The target, a CbiX/SirB N-terminal domain-containing protein from Alloalcanivorax: MRKALLIMAHGSRAEAANEEFKALVDAVAETTREDYAAVLPCFLELARPSLQEALQQLEHQPVDTVYVYPLFFNNGKHVATDIPAQVEEARERHPHLTIELLEYFGTAPGLASLVREHIAGQ

The starting binder, an antibody Fv: VH: QVQLVQSGAEVKKPGSSVKVSCKASGGNFKKSPIHWVRQAPGQGLEWMGIIYVGNGKTYYNQRFKGRVTITADESTSTAYMELSSLRSEDTAVYYCARLGWDPELGRTEMVWGQGTLVTVSS VL: DIVMTQTPLSLSVTPGQPASISCRSSQSLLSSDGKSYLHWYLQKPGQSPQLLIYEASNRDSGVPDRFSGSGSGTDFTLKISRVEAEDVGVYYCMQDYKWPLTFGQGTKLEIK

In silico complex, binder last:
């Protein structure tokens, strides 16, 4: 059995912002192709697919483990409460899957260095 | 265009088993899980269980307590439901169904088989 | 198990008149994604169930616009603005929010 990665953003009423995020997820998918059977975007609110819709998309895949990765900067209400609640609901609704919530993007080692390097290159 | 065609009616004695088949045509057998639902004469609908064809996992309604086995054969696009230790109260029409959201189509896919009458009598 | 309770269990309606069916769940069907996982089916005499409304309020493809669904959480309503002869049968609500999937008892609609 194989694993899948769901990369989660907040979502926006501005469709262009959502499309920009989806393009990022596609880029991640290209670089992680050997590690995941699927790499899909999902949104906490305001845009599709939701976490539940992305999980339904995986039902026809030979996947038994799903990692949820919040692409969020801060440990605010969404990261601390809303996303964990959605993941727990997902575990109840999809008992055929093992669903693991990863640490959010803002805790990534080297994030400050990435910001510095990006600024310097401008 | 997806169709689910079930095997024909059966008459069984108490204590025996029945195996009902459900052949999918005109669609992707792996796209959505297959559910089994029964309906006793003059009664409502009772969910029996599900198979996720993509990873082969199954879940059963506890009311059946190990008497139900659901399997799938990808090579013939056929799902099967076997009910053992039959009793007269198992007399019902048995349906297979593909129930769920298809994220690629952006709509709920709903397809029920025509039903299979299983009569249990001595 | 989530218990689904339909009211009424039987309706007799003059053609052209409206009909309304209530479905109540013992637990909220409202997901964190903002959707209520409540669906309405019609089983015409001698036929398999067919989907009418999914996720509380969305009509399935090909379903006439005289059918509408509303509600969220635990209280849901199916309305038929003008009942026609082809609408006879048994209406079921069903939830797929939590295992096991459960159905309401059914509401039999007849023409008088």
């Amino acid at each position: 059995m194989r694993k899948a990665l769901l990369i989660m953003a907040h979502g926006s009423r501005a469709e262009a912002a959502n499309e920009e995020f989806k393009a990022l997820v596609d880029a991640v998918a290209e670089t992680t192709r050997e590690d995941y059977a699927a790499v899909l975007p999902c949104f906490l609110e305001l845009a599709r697919p939701s976490l539940q819709e992305a999980l339904q998309q995986l039902e026809h895949q030979p996947v038994d483990t799903v990692y949820v990765y919040p692409l969020f900067f801060n440990n605010g209400k969404h990261v601390a409460t809303d996303i964990p609640a959605q993941v727990e609901e997902a575990r109840e609704r999809h008992p055929h899957l093992t669903i693991e919530l990863l640490e959010y993007f803002g805790t990534a080692p080297g994030l400050a260095s990435l910001v510095r390097e990006h600024i310097a290159g401008q | 265009q997806v169709q689910l065609v079930q095997s024909g009616a059966e008459v069984k004695k108490p204590g025996s088993s029945v195996k009902v088949s459900c052949k999918a045509s005109g669609g992707n057998f792996k796209k959505s899980p297959i559910h089994w639902v029964r309906q006793a004469p003059g009664q409502g609908l009772e969910w029996m269980g599900i198979i996720y064809v993509g990873n082969g996992k199954t879940y059963y309604n506890q009311r059946f307590k190990g008497r139900v086995t659901i399997t799938a054969d990808e090579s013939t696009s056929t799902a099967y439901m076997e009910l053992s230790s039959l009793r007269s109260e198992d007399t019902a029409v048995y349906y297979c169904a593909r129930l769920g959201w298809d994220p690629e189509l952006g709509r709920t896919e709903m397809v029920w088989g025509q039903g299979t009458l299983v009569t249990v009598s001595s | 198990d989530i218990v689904m309770t339909q009211t009424p269990l039987s309706l007799s309606v003059t053609p052209g008149q409206p009909a309304s069916i209530s479905c109540r769940s013992s637990q909220s069907l409202l997901s964190s994604d903002g959707k209520s996982y409540l669906h309405w089916y019609l089983q015409k005499p001698g036929q398999s169930p067919q989907l009418l409304i999914y996720e509380a309020s969305n009509r399935d493809s090909g379903v006439p616009d005289r059918f509408s669904g509303s509600g969220s959480g635990t209280d849901f309503t199916l309305k038929i603005s003008r009942v026609e002869a082809e609408d006879v049968g048994v209406y079921y609500c069903m939830q797929d929010y939590k295992w096991p999937l459960t159905f309401g008892q059914g509401t039999k609609l007849e023409i008088k």

The site spans two helical stretches of the target and their neighboring loops. The heavy chain (HC) meets R48, the helix from E53 to E59, and the loop residues P95 and H96. The light chain (LC) gathers around E89, E92 and R93, and also reaches S50 and E53.

Binder residues carry HC or LC and are numbered sequentially along each chain; unprefixed residues are the target's. All structures and outcomes here are computed predictions, not measurements. Each candidate is compared with the incumbent, the best design so far.

## Candidate 1: HC G100T, LC D33E

HC G100 has no stable target contact, while LC D33 rests against S50 and hydrogen-bonds to it. With these swaps, predicted association improves greatly, and this becomes the incumbent.

LC E33 keeps the bond and reaches Q52, though it sits near the like-charged E53. HC T100 makes no lasting contact, but may stiffen its loop. Neither swap can be credited alone.

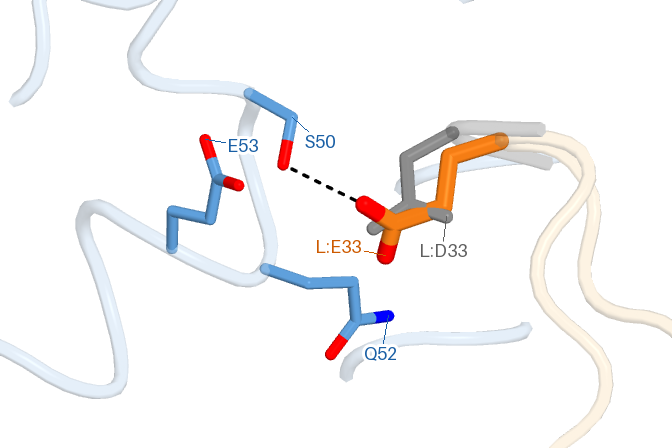
LC D33E beside S50, Q52 and E53, with the old side chain gray, the new one orange and target residues blue. Here and below, any dashes link polar atoms that lie close in one sampled model; only those that persist from model to model count as bonds in the text.

## Candidate 2: HC K30R, HC W101Y

HC K30 grazes E59 and H60; HC W101 lies against E53 and Q56, hydrogen-bonding to the latter. For this variant, modelled binding strength stays about level, and the incumbent remains.

The arginine is as peripheral as the lysine, and the tyrosine only brushes Q56. The contacts do not explain why losing tryptophan costs so little.

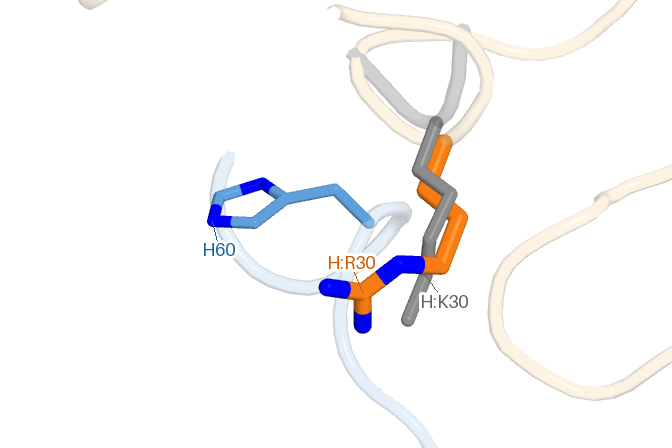
HC K30R beside H60.

## Candidate 3: HC G106F, LC E33D

HC G106 hardly reaches R48, and LC E33 contacts S50 and Q52. Grafting these swaps onto the incumbent improves its predicted grip, so both carry forward.

HC F106 covers R48, P49 and E53, while the restored LC D33 touches Q52 without bonding to S50. The pose shifts, bringing HC K31 against H60. A ring covering surface that glycine left bare is a plausible contributor.

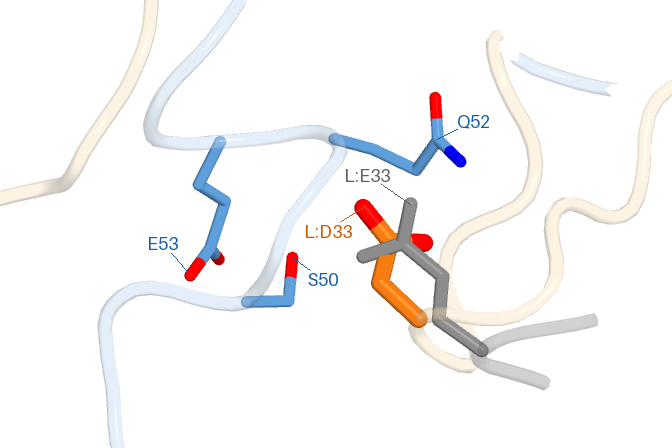
LC E33D with S50, Q52 and E53.

## Candidate 4: HC G54E, HC F106N

HC G54 hydrogen-bonds to R2 through its backbone, and HC F106 lies across R48, P49 and E53. Carrying both swaps, the antibody is expected to bind less readily.

HC E54 forms a salt bridge with R2, but HC N106 misses P49, and HC K31 leaves H60. The new charge pair may not repay the lost nonpolar contact with proline.

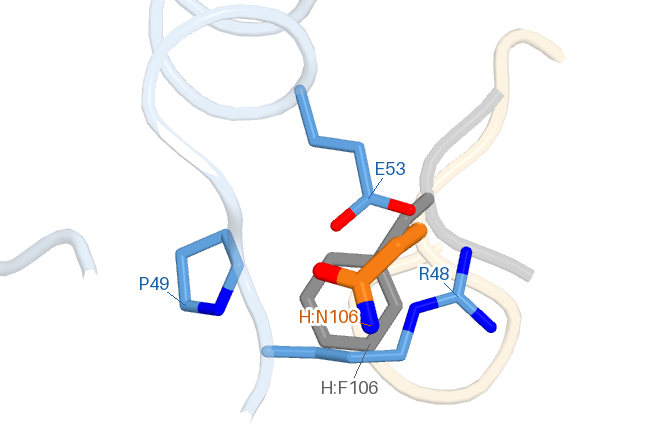
HC F106N with R48, P49 and E53.

## Candidate 5: HC Y52T, LC S31D

HC Y52 sits against E59 and H96, hydrogen-bonding to the histidine; LC S31 hydrogen-bonds to E89 and R93. The model's verdict on this pair: severely impaired binding.

No reliable pose emerges, so the new contacts are unknown. Threonine probably lacks the ring's reach, and aspartate would put a negative charge beside E89.

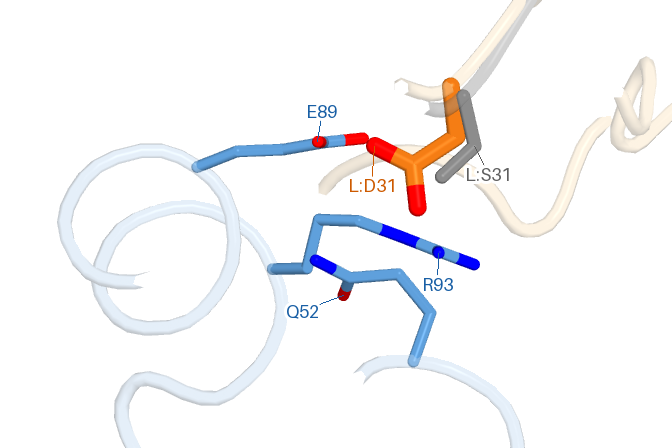
LC S31D laid onto the earlier design's pose, with Q52, E89 and R93.

## Candidate 6: HC Y59Q, HC R107Y

HC Y59 leans on P95 and H96 and hydrogen-bonds to their backbone, while HC R107 skims Q56. With these swaps, computed association deteriorates.

HC Q59 only grazes P95, and HC Y107 finds no steady partner. The pose shifts, adding salt bridges to R48 but drawing HC W101 off Q56 and Q57. Lost aromatic packing may outweigh those bridges.

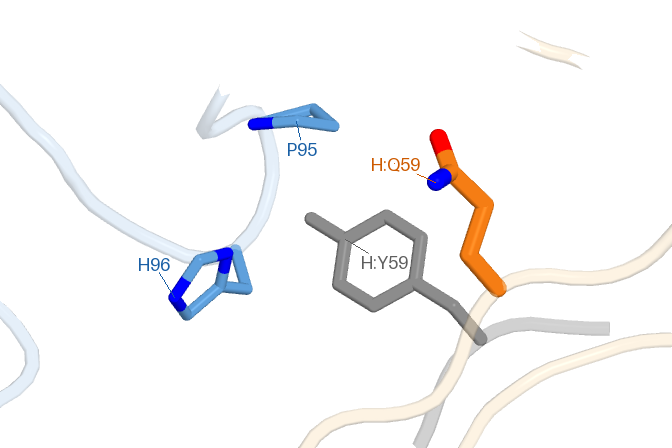
HC Y59Q with P95 and H96.

## Candidate 7: HC F106W, LC S31D

HC F106 covers R48, P49 and E53, and LC S31 bonds to E89 and R93. For this variant, predicted binding strength shrinks sharply.

The binder cannot be placed with confidence. Both candidates containing LC S31D fare this way, which suggests repulsion from E89, although the bulkier tryptophan could also contribute.

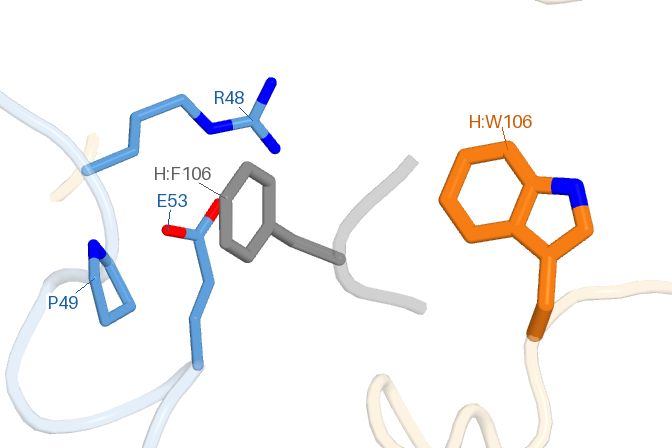
HC F106W laid onto the earlier design's pose, with R48, P49 and E53.

## Candidate 8: LC K35Y, LC Y97D

LC K35 forms a salt bridge with E53, close to the like-charged R48. LC Y97 rests against and hydrogen-bonds to both E89 and R93. Adding these swaps to the incumbent greatly loosens its modelled grip.

The pose is too uncertain to read. The pair removes a favorable charge and puts an acid where a ring met E89, and either could be costly.

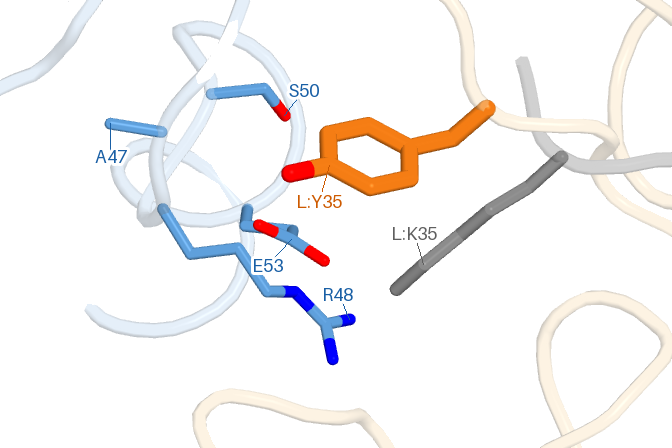
LC K35Y with A47, R48, S50 and E53.

## Candidate 9: LC D33Q, LC W99Y

LC D33 touches Q52 near E53, and LC W99 rests on P95. So altered, the antibody is predicted to bind far less readily.

Locally, things look fine: LC Q33 hydrogen-bonds to S50 and the backbone of F43 and L44, and LC Y99 keeps P95. But the pose shifts, and HC K31 and HC W101 both lose H60. The light chain's new bonds may come at the heavy chain's expense.

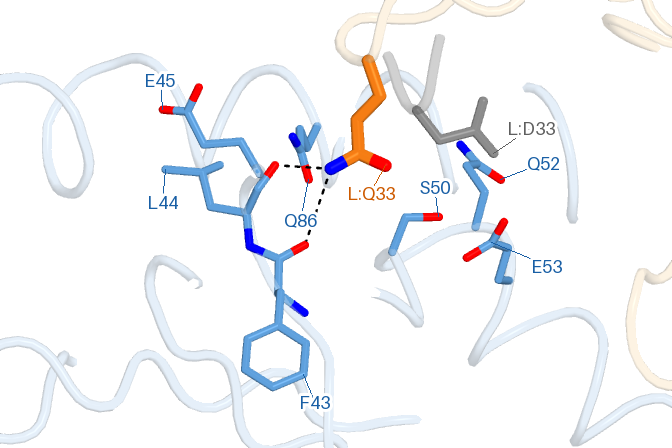
LC D33Q with F43, L44, S50, Q52 and E53.

## Candidate 10: HC T100N, LC K35E

HC T100 brushes H60, while LC K35 pairs with E53. The prediction for these swaps: heavily impaired binding.

There is no trustworthy pose. Glutamate might suit R48, but it would also face E53, likely turning attraction into repulsion. The asparagine's share is unknown.

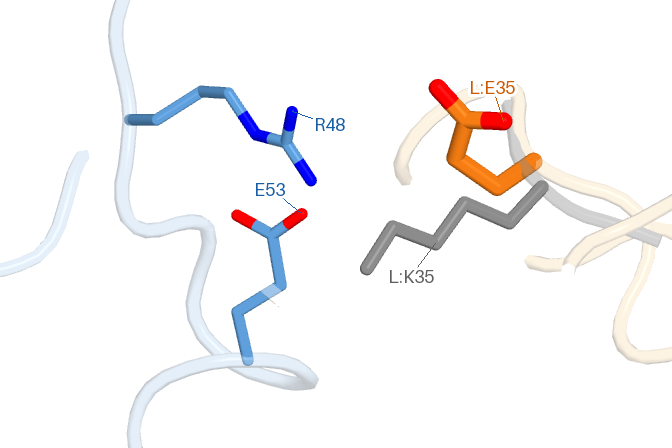
LC K35E with R48 and E53.

## Candidate 11: HC W101T, HC F106K

HC W101 lies along Q56, Q57 and H60, and HC F106 along R48, P49 and E53. With both replaced, modelled association deteriorates badly.

In a shifted pose, threonine scarcely reaches Q56 and lysine holds nothing steadily. Losing both rings probably strips this loop of much of its contact surface, and R48 may repel the lysine.

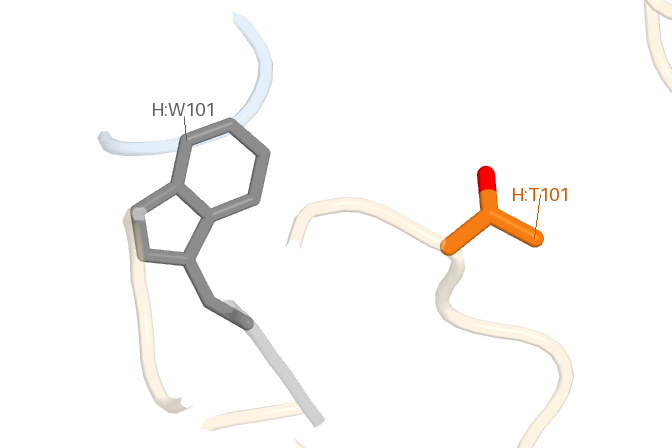
HC W101T, with the old binder laid onto the new pose.

## Candidate 12: HC P33N, HC M110I

HC P33 lightly touches E59 and H60; HC M110 has no consistent target contact. For this variant, predicted binding strength grows, making it the incumbent.

HC N33 hydrogen-bonds to E59, which proline cannot do. LC D96 and LC W99 regain bonds to R93, though HC F106 slips off R48. The new amide is a tempting explanation, but HC I110, also without steady contact, could act indirectly.

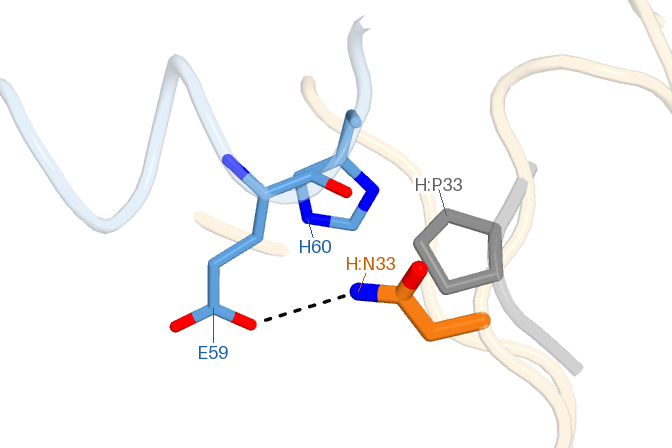
HC P33N with E59 and H60.

## Candidate 13: HC Y52H, HC N55I

HC Y52 spans E59 and H96, and HC N55 hydrogen-bonds to the V63 backbone. Grafting in these swaps loosens the predicted grip.

HC I55 settles against P62 and V63, and its backbone bonds to R2. HC H52 keeps only H96, and HC N33 loses its bond to E59. A weaker hold on E59 may explain the decline.

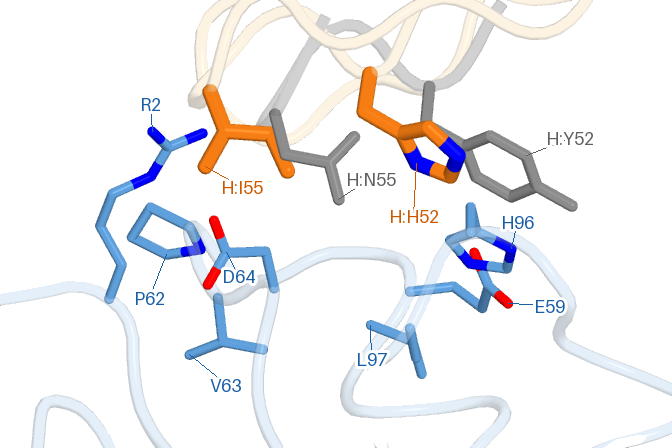
HC N55I and HC Y52H with R2, E59, P62, V63 and H96.

## Candidate 14: HC Y52V, HC T100S

HC Y52 contacts E59 and H96, while HC T100 just reaches H60. With these smaller side chains, the antibody is expected to bind less readily.

Serine brushes H60 as threonine did, but valine only skims E59 and Q61. HC N33 again loses E59, and HC K31 loses H60, suggesting that the tyrosine helps position its neighbors.

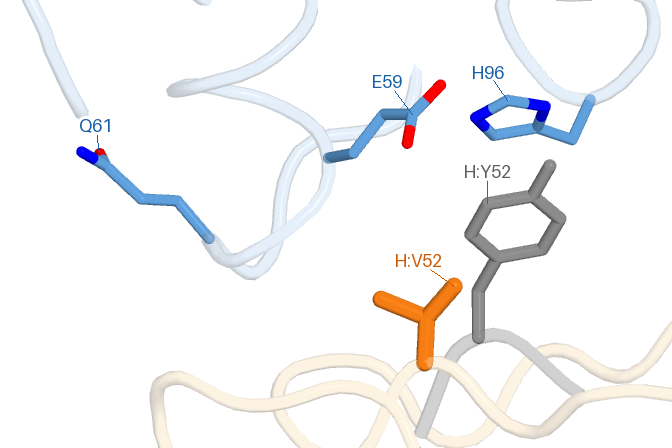
HC Y52V with E59, Q61 and H96.

## What the predictions favor

The best design overall is candidate 12: VH: QVQLVQSGAEVKKPGSSVKVSCKASGGNFKKSNIHWVRQAPGQGLEWMGIIYVGNGKTYYNQRFKGRVTITADESTSTAYMELSSLRSEDTAVYYCARLTWDPELFRTEIVWGQGTLVTVSS VL: DIVMTQTPLSLSVTPGQPASISCRSSQSLLSSDGKSYLHWYLQKPGQSPQLLIYEASNRDSGVPDRFSGSGSGTDFTLKISRVEAEDVGVYYCMQDYKWPLTFGQGTKLEIK

It differs from the start by HC P33N, HC G100T, HC G106F and HC M110I, and is predicted to bind far better.

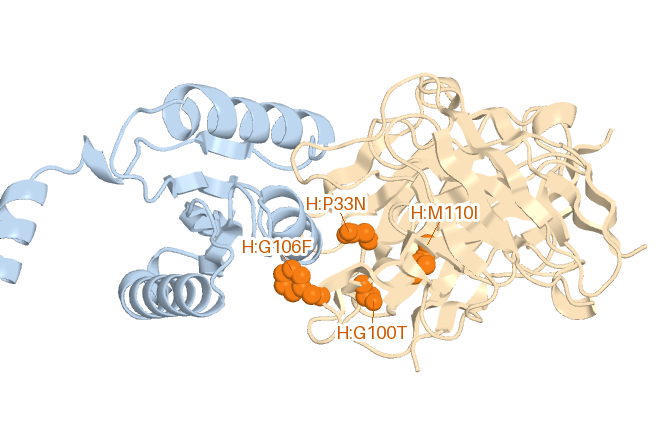
The final complex, target pale blue and binder pale orange, with side chains that differ from the start as orange spheres.

Every swap came paired, so preferences at single positions are inferences. On the heavy chain, the predictions favor aromatic rings: HC Y52 against E59 and H96, HC Y59 on P95, HC F106 on P49, and HC W101 along Q56, Q57 and H60. Tyrosine appears tolerable at HC 101, at least in an earlier background. Hydrogen bonds complete this side, from the HC N33 amide to E59 and from the HC K31 backbone to H60.

On the light chain, they favor small, neutral hydrogen-bond donors facing E89 (LC S31 and LC S32), aromatics around R93 and P95 (LC Y37, LC Y97 and LC W99), and positive charges opposite E53 and E92 (LC K35 and LC K98).

They argue against acids at LC 31, 35 and 97, against trading the heavy-chain rings for small or flexible polar side chains, and against new polar contacts that come with a retreat from H60.